User: The target is the VHS domain of vacuolar protein sorting-associated protein 27 from Mycosarcoma maydis: SEMLPVGSEDIALNLEICDQVRAKQVPAKQAMQVLKRRLSHKNPNVVLLALGLTDICIKNGGDHFLQQVASREFMDNLLSVLRNPAGVNNDVKNKALGLIQNWSQIAQAKPAHMSYITDIYQQLKSDDQFDF

The starting binder is an antibody Fv: VH: QVQLVQSGAEVKKPGSSVKVSCKASGYRFNTYVISWVRQAPGQGLEWMGRIDLLLGTINYAQKFQGRVTITADKSTSTAYMELSSLRSEDTAVYYCAREPLIPGLFNYLLYWGQGTTVTVSS VL: QSVLTQPPSASGTPGQRVTISCSGSSSIMGRYGINWYQQLPGTAPKLLIYDDNKRRRGVPDRFSGSKSGTSASLAISGLQSEDEADYYCAAFDSSLVAWVFGGGIKLTVL

The two are predicted to dock like this:
Amino acid sequence: SEMLPVGSEDIALNLEICDQVRAKQVPAKQAMQVLKRRLSHKNPNVVLLALGLTDICIKNGGDHFLQQVASREFMDNLLSVLRNPAGVNNDVKNKALGLIQNWSQIAQAKPAHMSYITDIYQQLKSDDQFDF
Amino acid sequence: QVQLVQSGAEVKKPGSSVKVSCKASGYRFNTYVISWVRQAPGQGLEWMGRIDLLLGTINYAQKFQGRVTITADKSTSTAYMELSSLRSEDTAVYYCAREPLIPGLFNYLLYWGQGTTVTVSS
Amino acid sequence: QSVLTQPPSASGTPGQRVTISCSGSSSIMGRYGINWYQQLPGTAPKLLIYDDNKRRRGVPDRFSGSKSGTSASLAISGLQSEDEADYYCAAFDSSLVAWVFGGGIKLTVL
Repeated sequence: SEMLPVGSEDIALNLEICDQVRAKQVPAKQAMQVLKRRLSHKNPNVVLLALGLTDICIKNGGDHFLQQVASREFMDNLLSVLRNPAGVNNDVKNKALGLIQNWSQIAQAKPAHMSYITDIYQQLKSDDQFDF
Repeated sequence: QVQLVQSGAEVKKPGSSVKVSCKASGYRFNTYVISWVRQAPGQGLEWMGRIDLLLGTINYAQKFQGRVTITADKSTSTAYMELSSLRSEDTAVYYCAREPLIPGLFNYLLYWGQGTTVTVSS
Repeated sequence: QSVLTQPPSASGTPGQRVTISCSGSSSIMGRYGINWYQQLPGTAPKLLIYDDNKRRRGVPDRFSGSKSGTSASLAISGLQSEDEADYYCAAFDSSLVAWVFGGGIKLTVL
């Protein structure tokens, strides 16, 4: 069954979901889609927690979860959050850019190349979006 | 290398329409924003509208609302701007320009097409 | 709608420093960054400065930008004859999802 996080104070529940993904009790794609939906939340604190949880799951999960985060489905959603025309909370922007850089470096070191996220990182560099 | 190549010059009669193309290469077209800017002879730059291919949204300058249509063909990496009910005042060079991947807290137009001259005369 | 205002012209002599100005409402000027574009005759505009004072890669450091209150400035030091061009300030209005350009300023190098 699928457990959906409720509110920003559900850190323990979010960590349990990461453990279930690592133990293969929840498919990596389903976990990614839950986190993707949380990234679209209006409250920047919810977005910040979802970013942090995604990072924890990458660092504690297998390559299958990293592949889901590196996918067009997840990355295009993250880009659309950062591209909000009304503006982006500065903490969200800074955390997301740092994580894209970190995740791209992790993906480059893997035998199965994950070109979409590394291309995004290179495009951001060429567009001067890390010079802040 | 990022490149925006626009269609050739056009001569049009008042009351007709013109459709200018902007073919992109060297980047992931479907995740970026294309803006359209025109410049009448001896005049300044005038923004017309933009299409955000990731969000699927289109925004027009108020002056052109109702006369301009901006579209794109993702399969050919080509953006289009169509201006209808042409008048002599629409004689201008029309440019396409690309925004950065994340136009977030700051934005700019780094890559520009070469421009398309549209002349409206009777 | 937001408006960016520039004087129509400016001049300087080779080697001197010239400052080109741009002003607007507090909402457009005080919210986010100002761009500066150079346009040589018969060519597309070229980005020089973004986010008020950040130079695009490849732009000489004799070009600098600043913003104070409702006014932004582009300074060109060591003026050269090839700097003779039209200069535009611009801003993106994130609430209207629209670009705003100043009217442009023709810089003449005497």

Where do they meet?

Advisor: Binder residues carry H: or L: for the heavy or light chain, target residues have no prefix, and numbering is sequential along each chain. The heavy loops surround Arg83 and reach the helical residues Leu79, Leu82 and Leu124, while arginines from both chains meet Asp127 and Asp128. All structures and outcomes here are predictions, with no binding measurements behind them. Each candidate is built on and compared with the working design, the best so far.

User: What happens with H:L54V and H:Y108H?

Advisor: H:Leu54 in CDR-H2 lies against Asp76, Leu79 and Arg83, and H:Tyr108 in CDR-H3 hydrogen-bonds to the Asp127 backbone. The pair is predicted to be harmful. Histidine keeps that bond, but valine reaches only Arg83, so lost packing is the likelier cause.

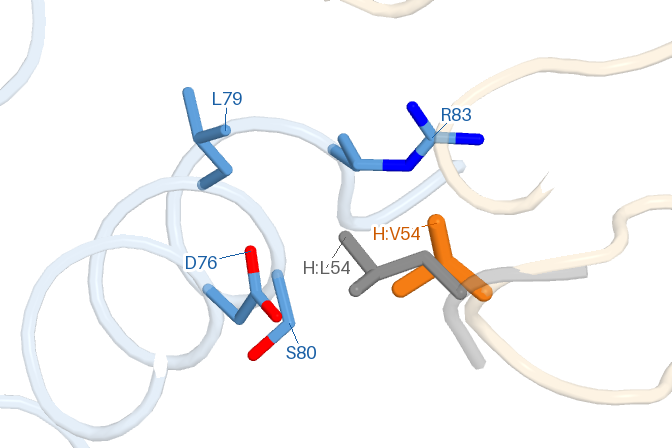
H:L54V near Asp76, Leu79 and Arg83, with the old side chain gray, the new one orange and target residues blue. Throughout, dashed lines are the polar contacts of just the one model drawn; the discussion ignores those that don't recur across predictions.

User: And H:R28T, H:P103V and H:L105P?

Advisor: H:Arg28 in CDR-H1 touches Tyr116 and forms a salt bridge with Asp119, close to the like-charged Arg72. In CDR-H3, H:Pro103 meets Arg83 and H:Leu105 meets Lys93. The candidate comes out level in the prediction and is not kept. Threonine hydrogen-bonds to Gln123, valine stays against Arg83, and proline touches Asn90 and Lys93. Relief from repulsion may offset the lost salt bridge.

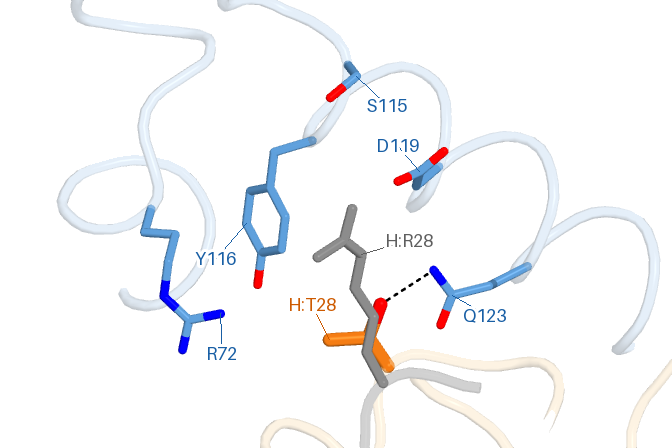
H:R28T with Arg72, Tyr116, Asp119 and Gln123.

User: What about H:T31I with H:L105P?

Advisor: H:Thr31 in CDR-H1 bonds to Arg83 through its backbone, and H:Leu105 rests on Lys93. This is a large predicted gain and becomes the working design. Isoleucine keeps the backbone bond, proline grazes Asn90, and H:Leu101 now reaches Ile120. These modest shifts do not explain so large a gain. A more hydrophobic CDR-H1 and a stiffer CDR-H3 might both contribute.

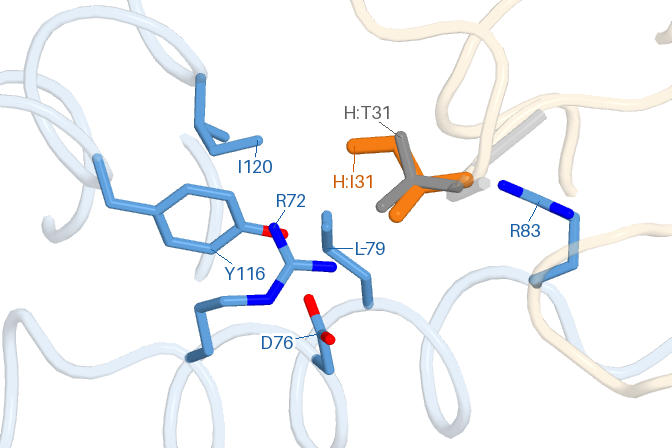
H:T31I with Leu79, Arg83, Tyr116 and Ile120.

User: How do H:R28T, H:P103V and L:N53R fare?

Advisor: H:Arg28 contacts Tyr116, Asp119 and Gln123, still near Arg72. H:Pro103 touches Arg83, and L:Asn53 in CDR-L2 has no lasting partner. The calculation slightly favors the candidate, so all three replacements carry forward. Threonine hydrogen-bonds to Gln123 through both side chain and backbone, valine keeps Arg83, and L:Arg53 also lacks a steady contact. H:Gly104 gains a backbone bond to Lys93. Removing a positive charge near Arg72 may help, though no replacement is isolated.

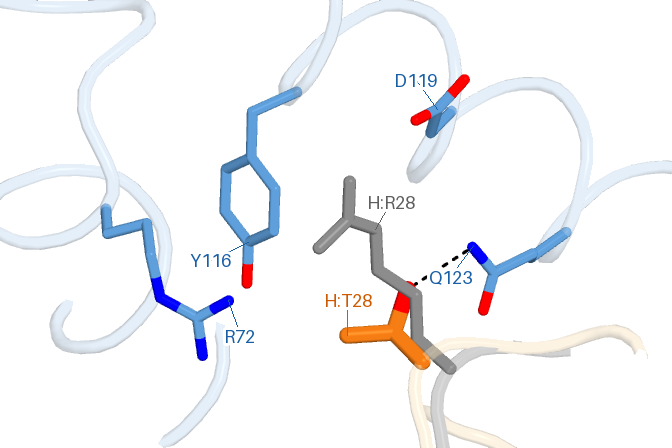
H:R28T beside Arg72, Asp119 and Gln123.

User: What does H:D52E do?

Advisor: H:Asp52 in CDR-H2 forms a salt bridge with Arg83. The replacement is a large predicted loss. Glutamate keeps the bridge and lies against Arg83, but H:Val33, H:Leu54 and H:Leu55 all lose their packing there. The extra methylene probably disturbs a close fit around the arginine.

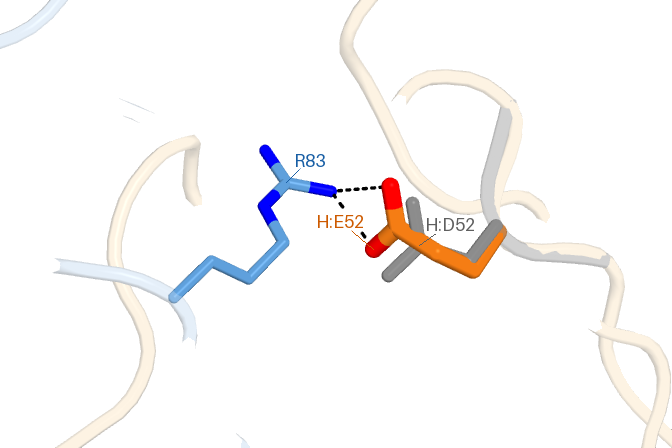
H:D52E next to Arg83.

User: And H:L55T, L:K54E and L:R57L?

Advisor: H:Leu55 covers Ser80 and Arg83. In CDR-L2, L:Lys54 has no stable contact, while L:Arg57 bonds to the Lys125 backbone and pairs with Asp128. The candidate comes out far behind in the prediction. Threonine only brushes Ser80, glutamate finds no partner, and L:Leu57 touches Asp128 without the polar bonds. Lost packing and less positive charge near an acidic loop could both matter.

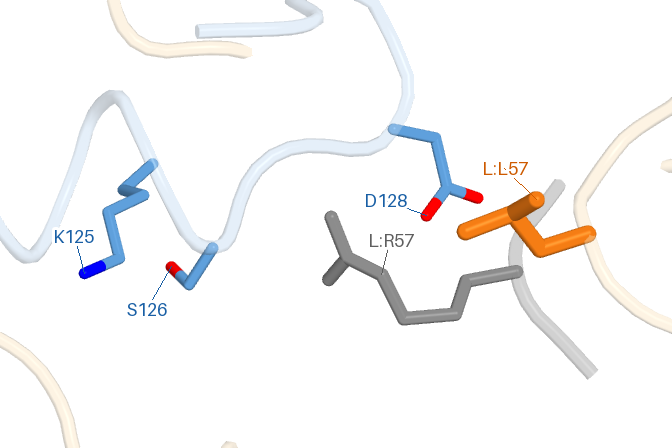
L:R57L with Lys125, Ser126 and Asp128.

User: What about H:L101V and H:P105L?

Advisor: H:Leu101 in CDR-H3 sits among Leu79, Ile120 and Leu124, and H:Pro105 touches Lys93. The calculation disfavors this pair. Valine loses Ile120, the new leucine meets Asn90, and the bond from H:Gly104 to Lys93 disappears. Either reduced packing or a loop no longer restrained by proline could be responsible.

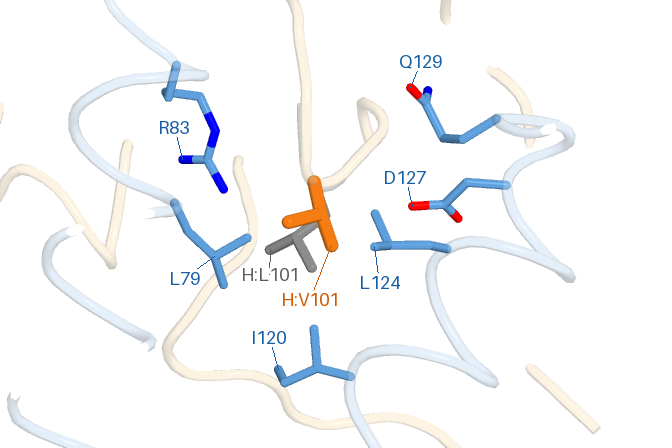
H:L101V with Leu79, Ile120 and Leu124.

User: How about H:T28I, H:L55N and H:P105L?

Advisor: H:Thr28 bonds to Gln123, H:Leu55 covers Ser80 and Arg83, and H:Pro105 meets Lys93. By the model, this candidate is less likely to bind. Isoleucine touches Asp119 and Gln123 without hydrogen bonds, and asparagine scarcely reaches Ser80. H:Leu105 contacts Lys93 and Leu97, which apparently does not compensate.

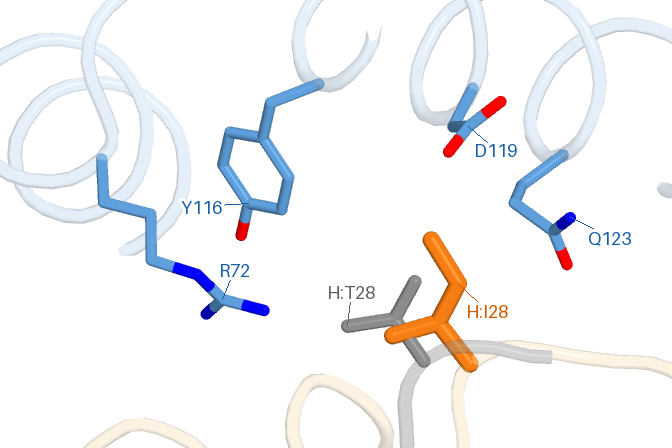
H:T28I with Tyr116, Asp119 and Gln123.

User: What follows from L:R31W and L:R56V?

Advisor: L:Arg31 in CDR-L1 bonds to the Ala86 backbone. L:Arg56 in CDR-L2 bonds to the Ser126 backbone and forms a salt bridge with Asp128. The result is a predicted loss. Neither new residue holds a contact, plausibly because these nonpolar side chains lack arginine's charge and flexible reach.

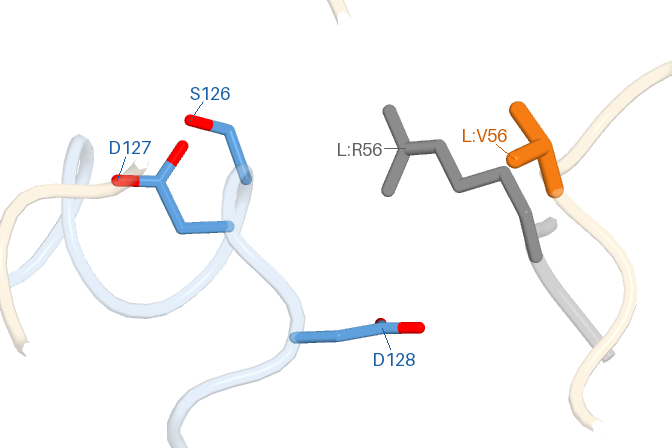
L:R56V with Ser126, Asp127 and Asp128.

User: And H:F106E?

Advisor: H:Phe106 in CDR-H3 only skims Lys93. The replacement is predicted to be helpful and joins the working design. Glutamate also hardly touches Lys93, but H:Tyr32, H:Pro100 and H:Leu101 regain contacts with Asp127, while L:Arg31 loses its bond to Ala86. A negative charge may suit the surroundings of Lys93, though no direct salt bridge explains the gain.

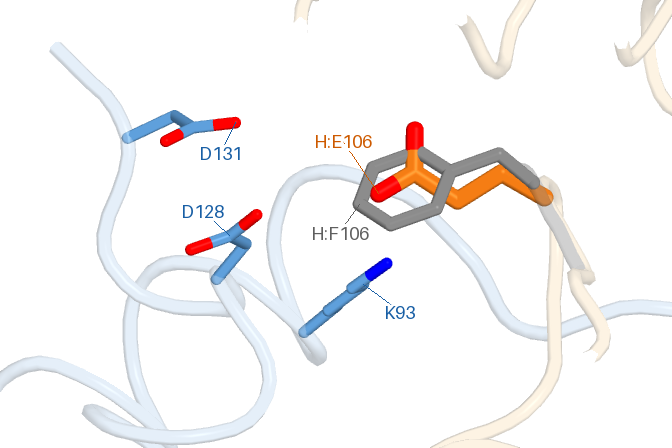
H:F106E with Lys93, Asp128 and Asp131.

User: What does H:L54K do?

Advisor: H:Leu54 lies against Asp76, Leu79, Ser80 and Arg83. Lysine is strongly disfavored by the calculation, which finds no reliable arrangement for the complex. Although Asp76 is nearby, a positive charge probably fits poorly against Leu79 and Arg83.

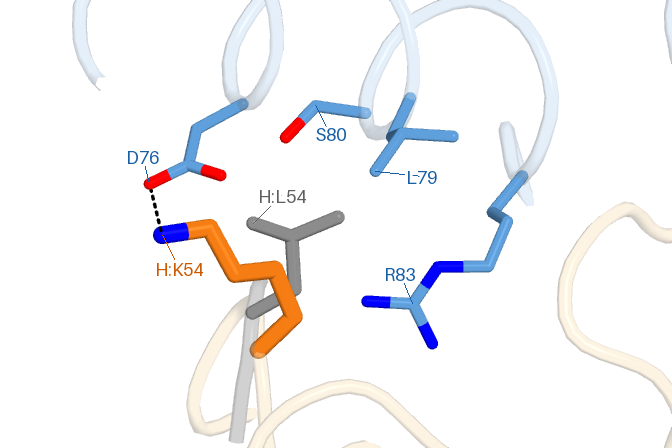
H:L54K with Asp76, Leu79, Ser80 and Arg83.

User: How do H:G104Q and L:S94F fare?

Advisor: H:Gly104 bonds through its backbone to Lys93, and L:Ser94 in CDR-L3 grazes Pro85. They are predicted to be harmless but bring no gain, so the working design stands. Glutamine keeps the Lys93 bond, adds one to the Asn84 backbone and touches Gly87 and Val88. Phenylalanine remains marginal, and L:Val97 loses Pro85. The gains and losses may cancel.

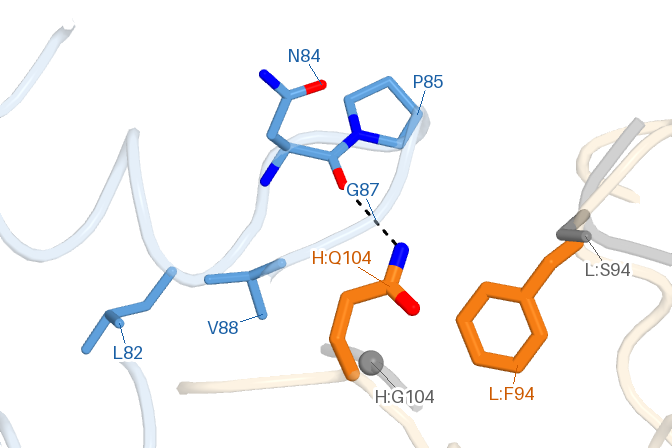
H:G104Q and L:S94F with Asn84, Pro85, Gly87 and Val88.

User: What about H:L101V alone?

Advisor: H:Leu101 touches Leu79, Ile120 and Leu124, with backbone bonds to Arg83, Asp127 and Gln129. The prediction is essentially unchanged, and leucine stays. Valine gives up Ile120 and Asp127 but keeps the rest. This suggests that H:P105L drove the earlier loss when the two were paired, although the working design has since changed.

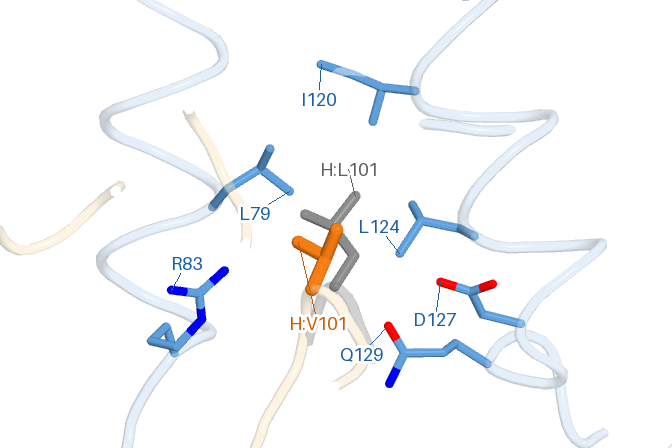
H:L101V among Leu79, Arg83, Ile120 and Leu124.

User: And H:T28W with H:V103Y?

Advisor: H:Thr28 hydrogen-bonds to Gln123, and H:Val103 rests on Arg83. The pair comes out behind in the prediction. Tryptophan spreads over Tyr116, Asp119 and Gln123, while tyrosine adds Asn84 and a backbone bond to Leu82. However, the side-chain bonds from H:Thr28 and H:Tyr32 to Gln123 vanish. The large rings may gain surface at their neighbors' expense.

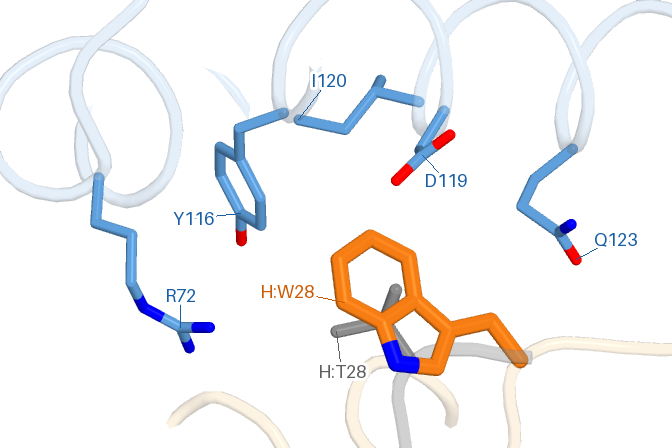
H:T28W with Tyr116, Asp119 and Gln123.

User: What happens with H:L54F?

Advisor: H:Leu54 covers Asp76, Leu79, Ser80 and Arg83. Phenylalanine is predicted to be harmless, with no advantage, and is not adopted. It covers the same residues. Taken with valine and lysine, this suggests a need for a nonpolar side chain with enough reach.

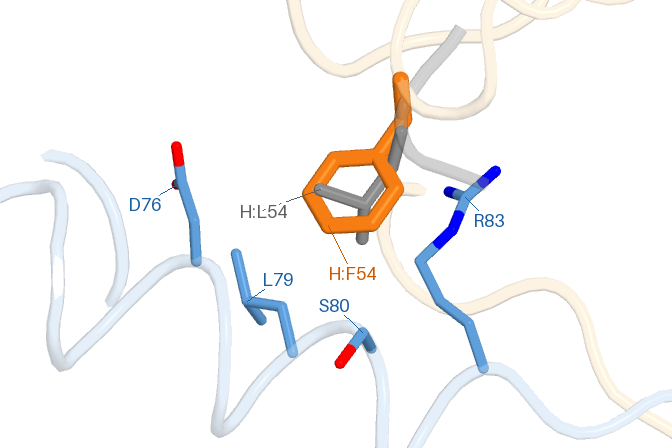
H:L54F with Asp76, Leu79, Ser80 and Arg83.

User: How about H:L101M and L:R57S?

Advisor: H:Leu101 sits against Leu79, Ile120 and Leu124. L:Arg57 now bonds to the Lys125 backbone and, through its own backbone, to Asp128. The calculation finds about a tie, leaving the working design in place. Methionine keeps leucine's contacts and adds Gln123. Serine loses Lys125 but adds a side-chain bond to Asp128, which may compensate.

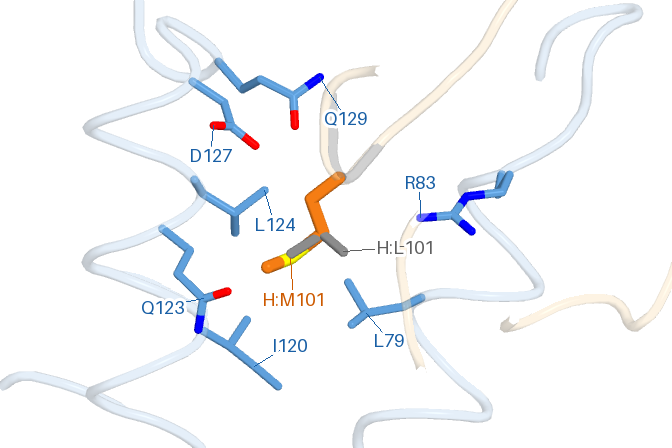
H:L101M with Leu79, Ile120, Gln123 and Leu124.

User: And H:L55I?

Advisor: H:Leu55 lies on Ser80 and Arg83. The replacement is neutral in the prediction and is not carried forward. Isoleucine keeps both contacts, unlike threonine and asparagine, so nonpolar bulk probably matters more than branching.

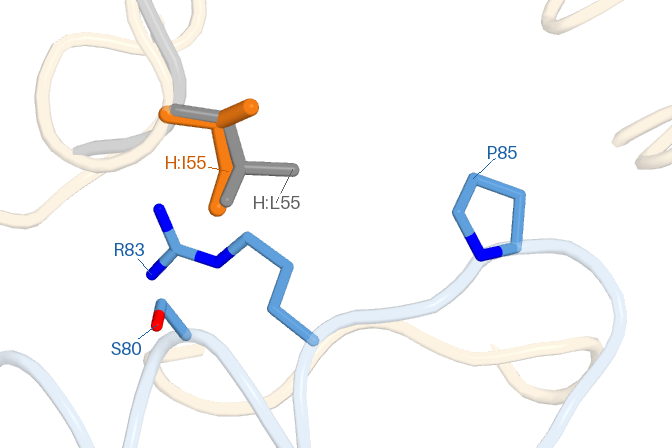
H:L55I with Ser80, Arg83 and Pro85.

User: What do H:D52Q, H:V103F and L:K54N do?

Advisor: H:Asp52 pairs with Arg83, H:Val103 leans on the same arginine, and L:Lys54 just brushes Asp131. By the model, this candidate is far less likely to bind, and its placement is too uncertain to show new contacts. Losing the negative charge facing Arg83 is a plausible cause, though the bulky phenylalanine could contribute.

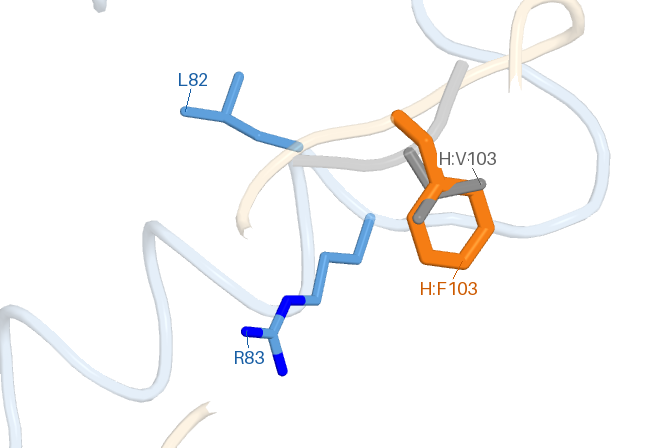
H:V103F with Leu82 and Arg83.

User: What about H:Y32F, H:L101V and H:V103P?

Advisor: H:Tyr32 in CDR-H1 hydrogen-bonds to Gln123 and Asp127, H:Leu101 meets Leu79, Ile120 and Leu124, and H:Val103 touches Arg83. Together the replacements are a predicted loss. Phenylalanine stays against Gln123 but makes neither bond, valine trades Ile120 for Gln123, and proline keeps Arg83. H:Thr28 also loses its bonds to Gln123. Since H:L101V alone is neutral, the missing hydroxyl is a reasonable suspect, though proline may share the blame.

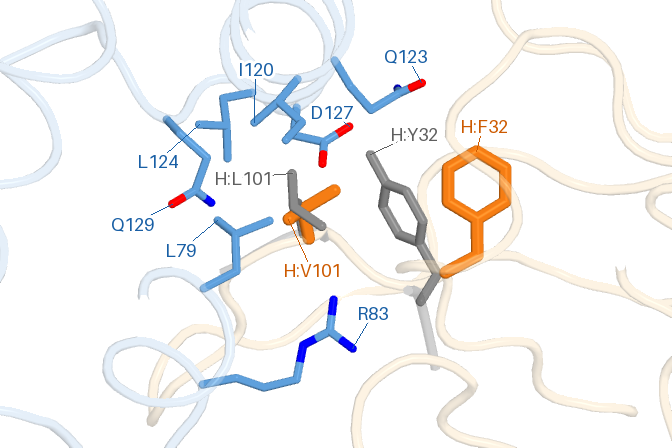
H:L101V and H:Y32F with Leu79, Gln123, Leu124 and Asp127.

User: Which design comes out best overall?

Advisor: It carries H:R28T, H:T31I, H:P103V, H:L105P, H:F106E and L:N53R, a large predicted gain over the start, with a confidently modelled interface. Its sequence is: VH: QVQLVQSGAEVKKPGSSVKVSCKASGYTFNIYVISWVRQAPGQGLEWMGRIDLLLGTINYAQKFQGRVTITADKSTSTAYMELSSLRSEDTAVYYCAREPLIVGPENYLLYWGQGTTVTVSS VL: QSVLTQPPSASGTPGQRVTISCSGSSSIMGRYGINWYQQLPGTAPKLLIYDDRKRRRGVPDRFSGSKSGTSASLAISGLQSEDEADYYCAAFDSSLVAWVFGGGIKLTVL

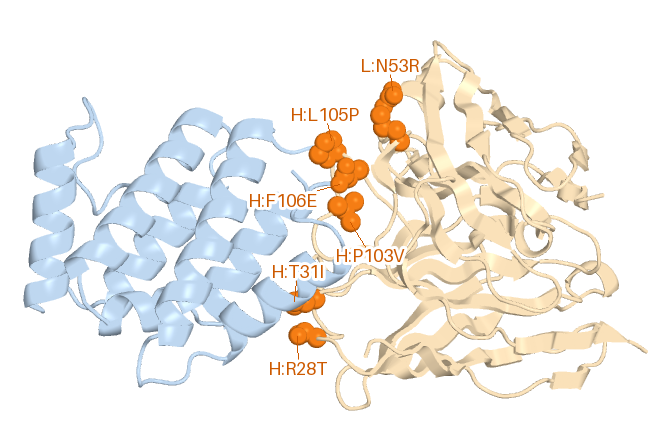
The whole final complex, with the target pale blue, the binder pale orange and side chains that differ from the start as orange spheres.

User: What does this target want from a binder?

Advisor: The predictions favor a close fit around Arg83, with H:Asp52 supplying a short acidic side chain amid nonpolar ones: leucine or phenylalanine at H:54, leucine or isoleucine at H:55, and a compact valine at H:103. H:Leu101 and H:Ile102 cover the hydrophobic patch around Leu124, and H:101 also accepts valine or methionine. H:Ile31 and H:Pro105 are strongly favored as a pair, and glutamate is favored over phenylalanine at H:106.

From Gln123 to Asp128, the predictions favor polar partners: H:Thr28 and H:Tyr32 for hydrogen bonds, L:Arg56 for charge, and arginine or serine at L:57.

The clearest things to avoid are lengthening H:Asp52 and putting lysine at H:54. Combined replacements also caution against neutralizing H:Asp52, shrinking H:Leu54 or H:Leu55, placing aromatic rings at H:103, and making those polar partners hydrophobic. Added contacts alone do not ensure a predicted gain.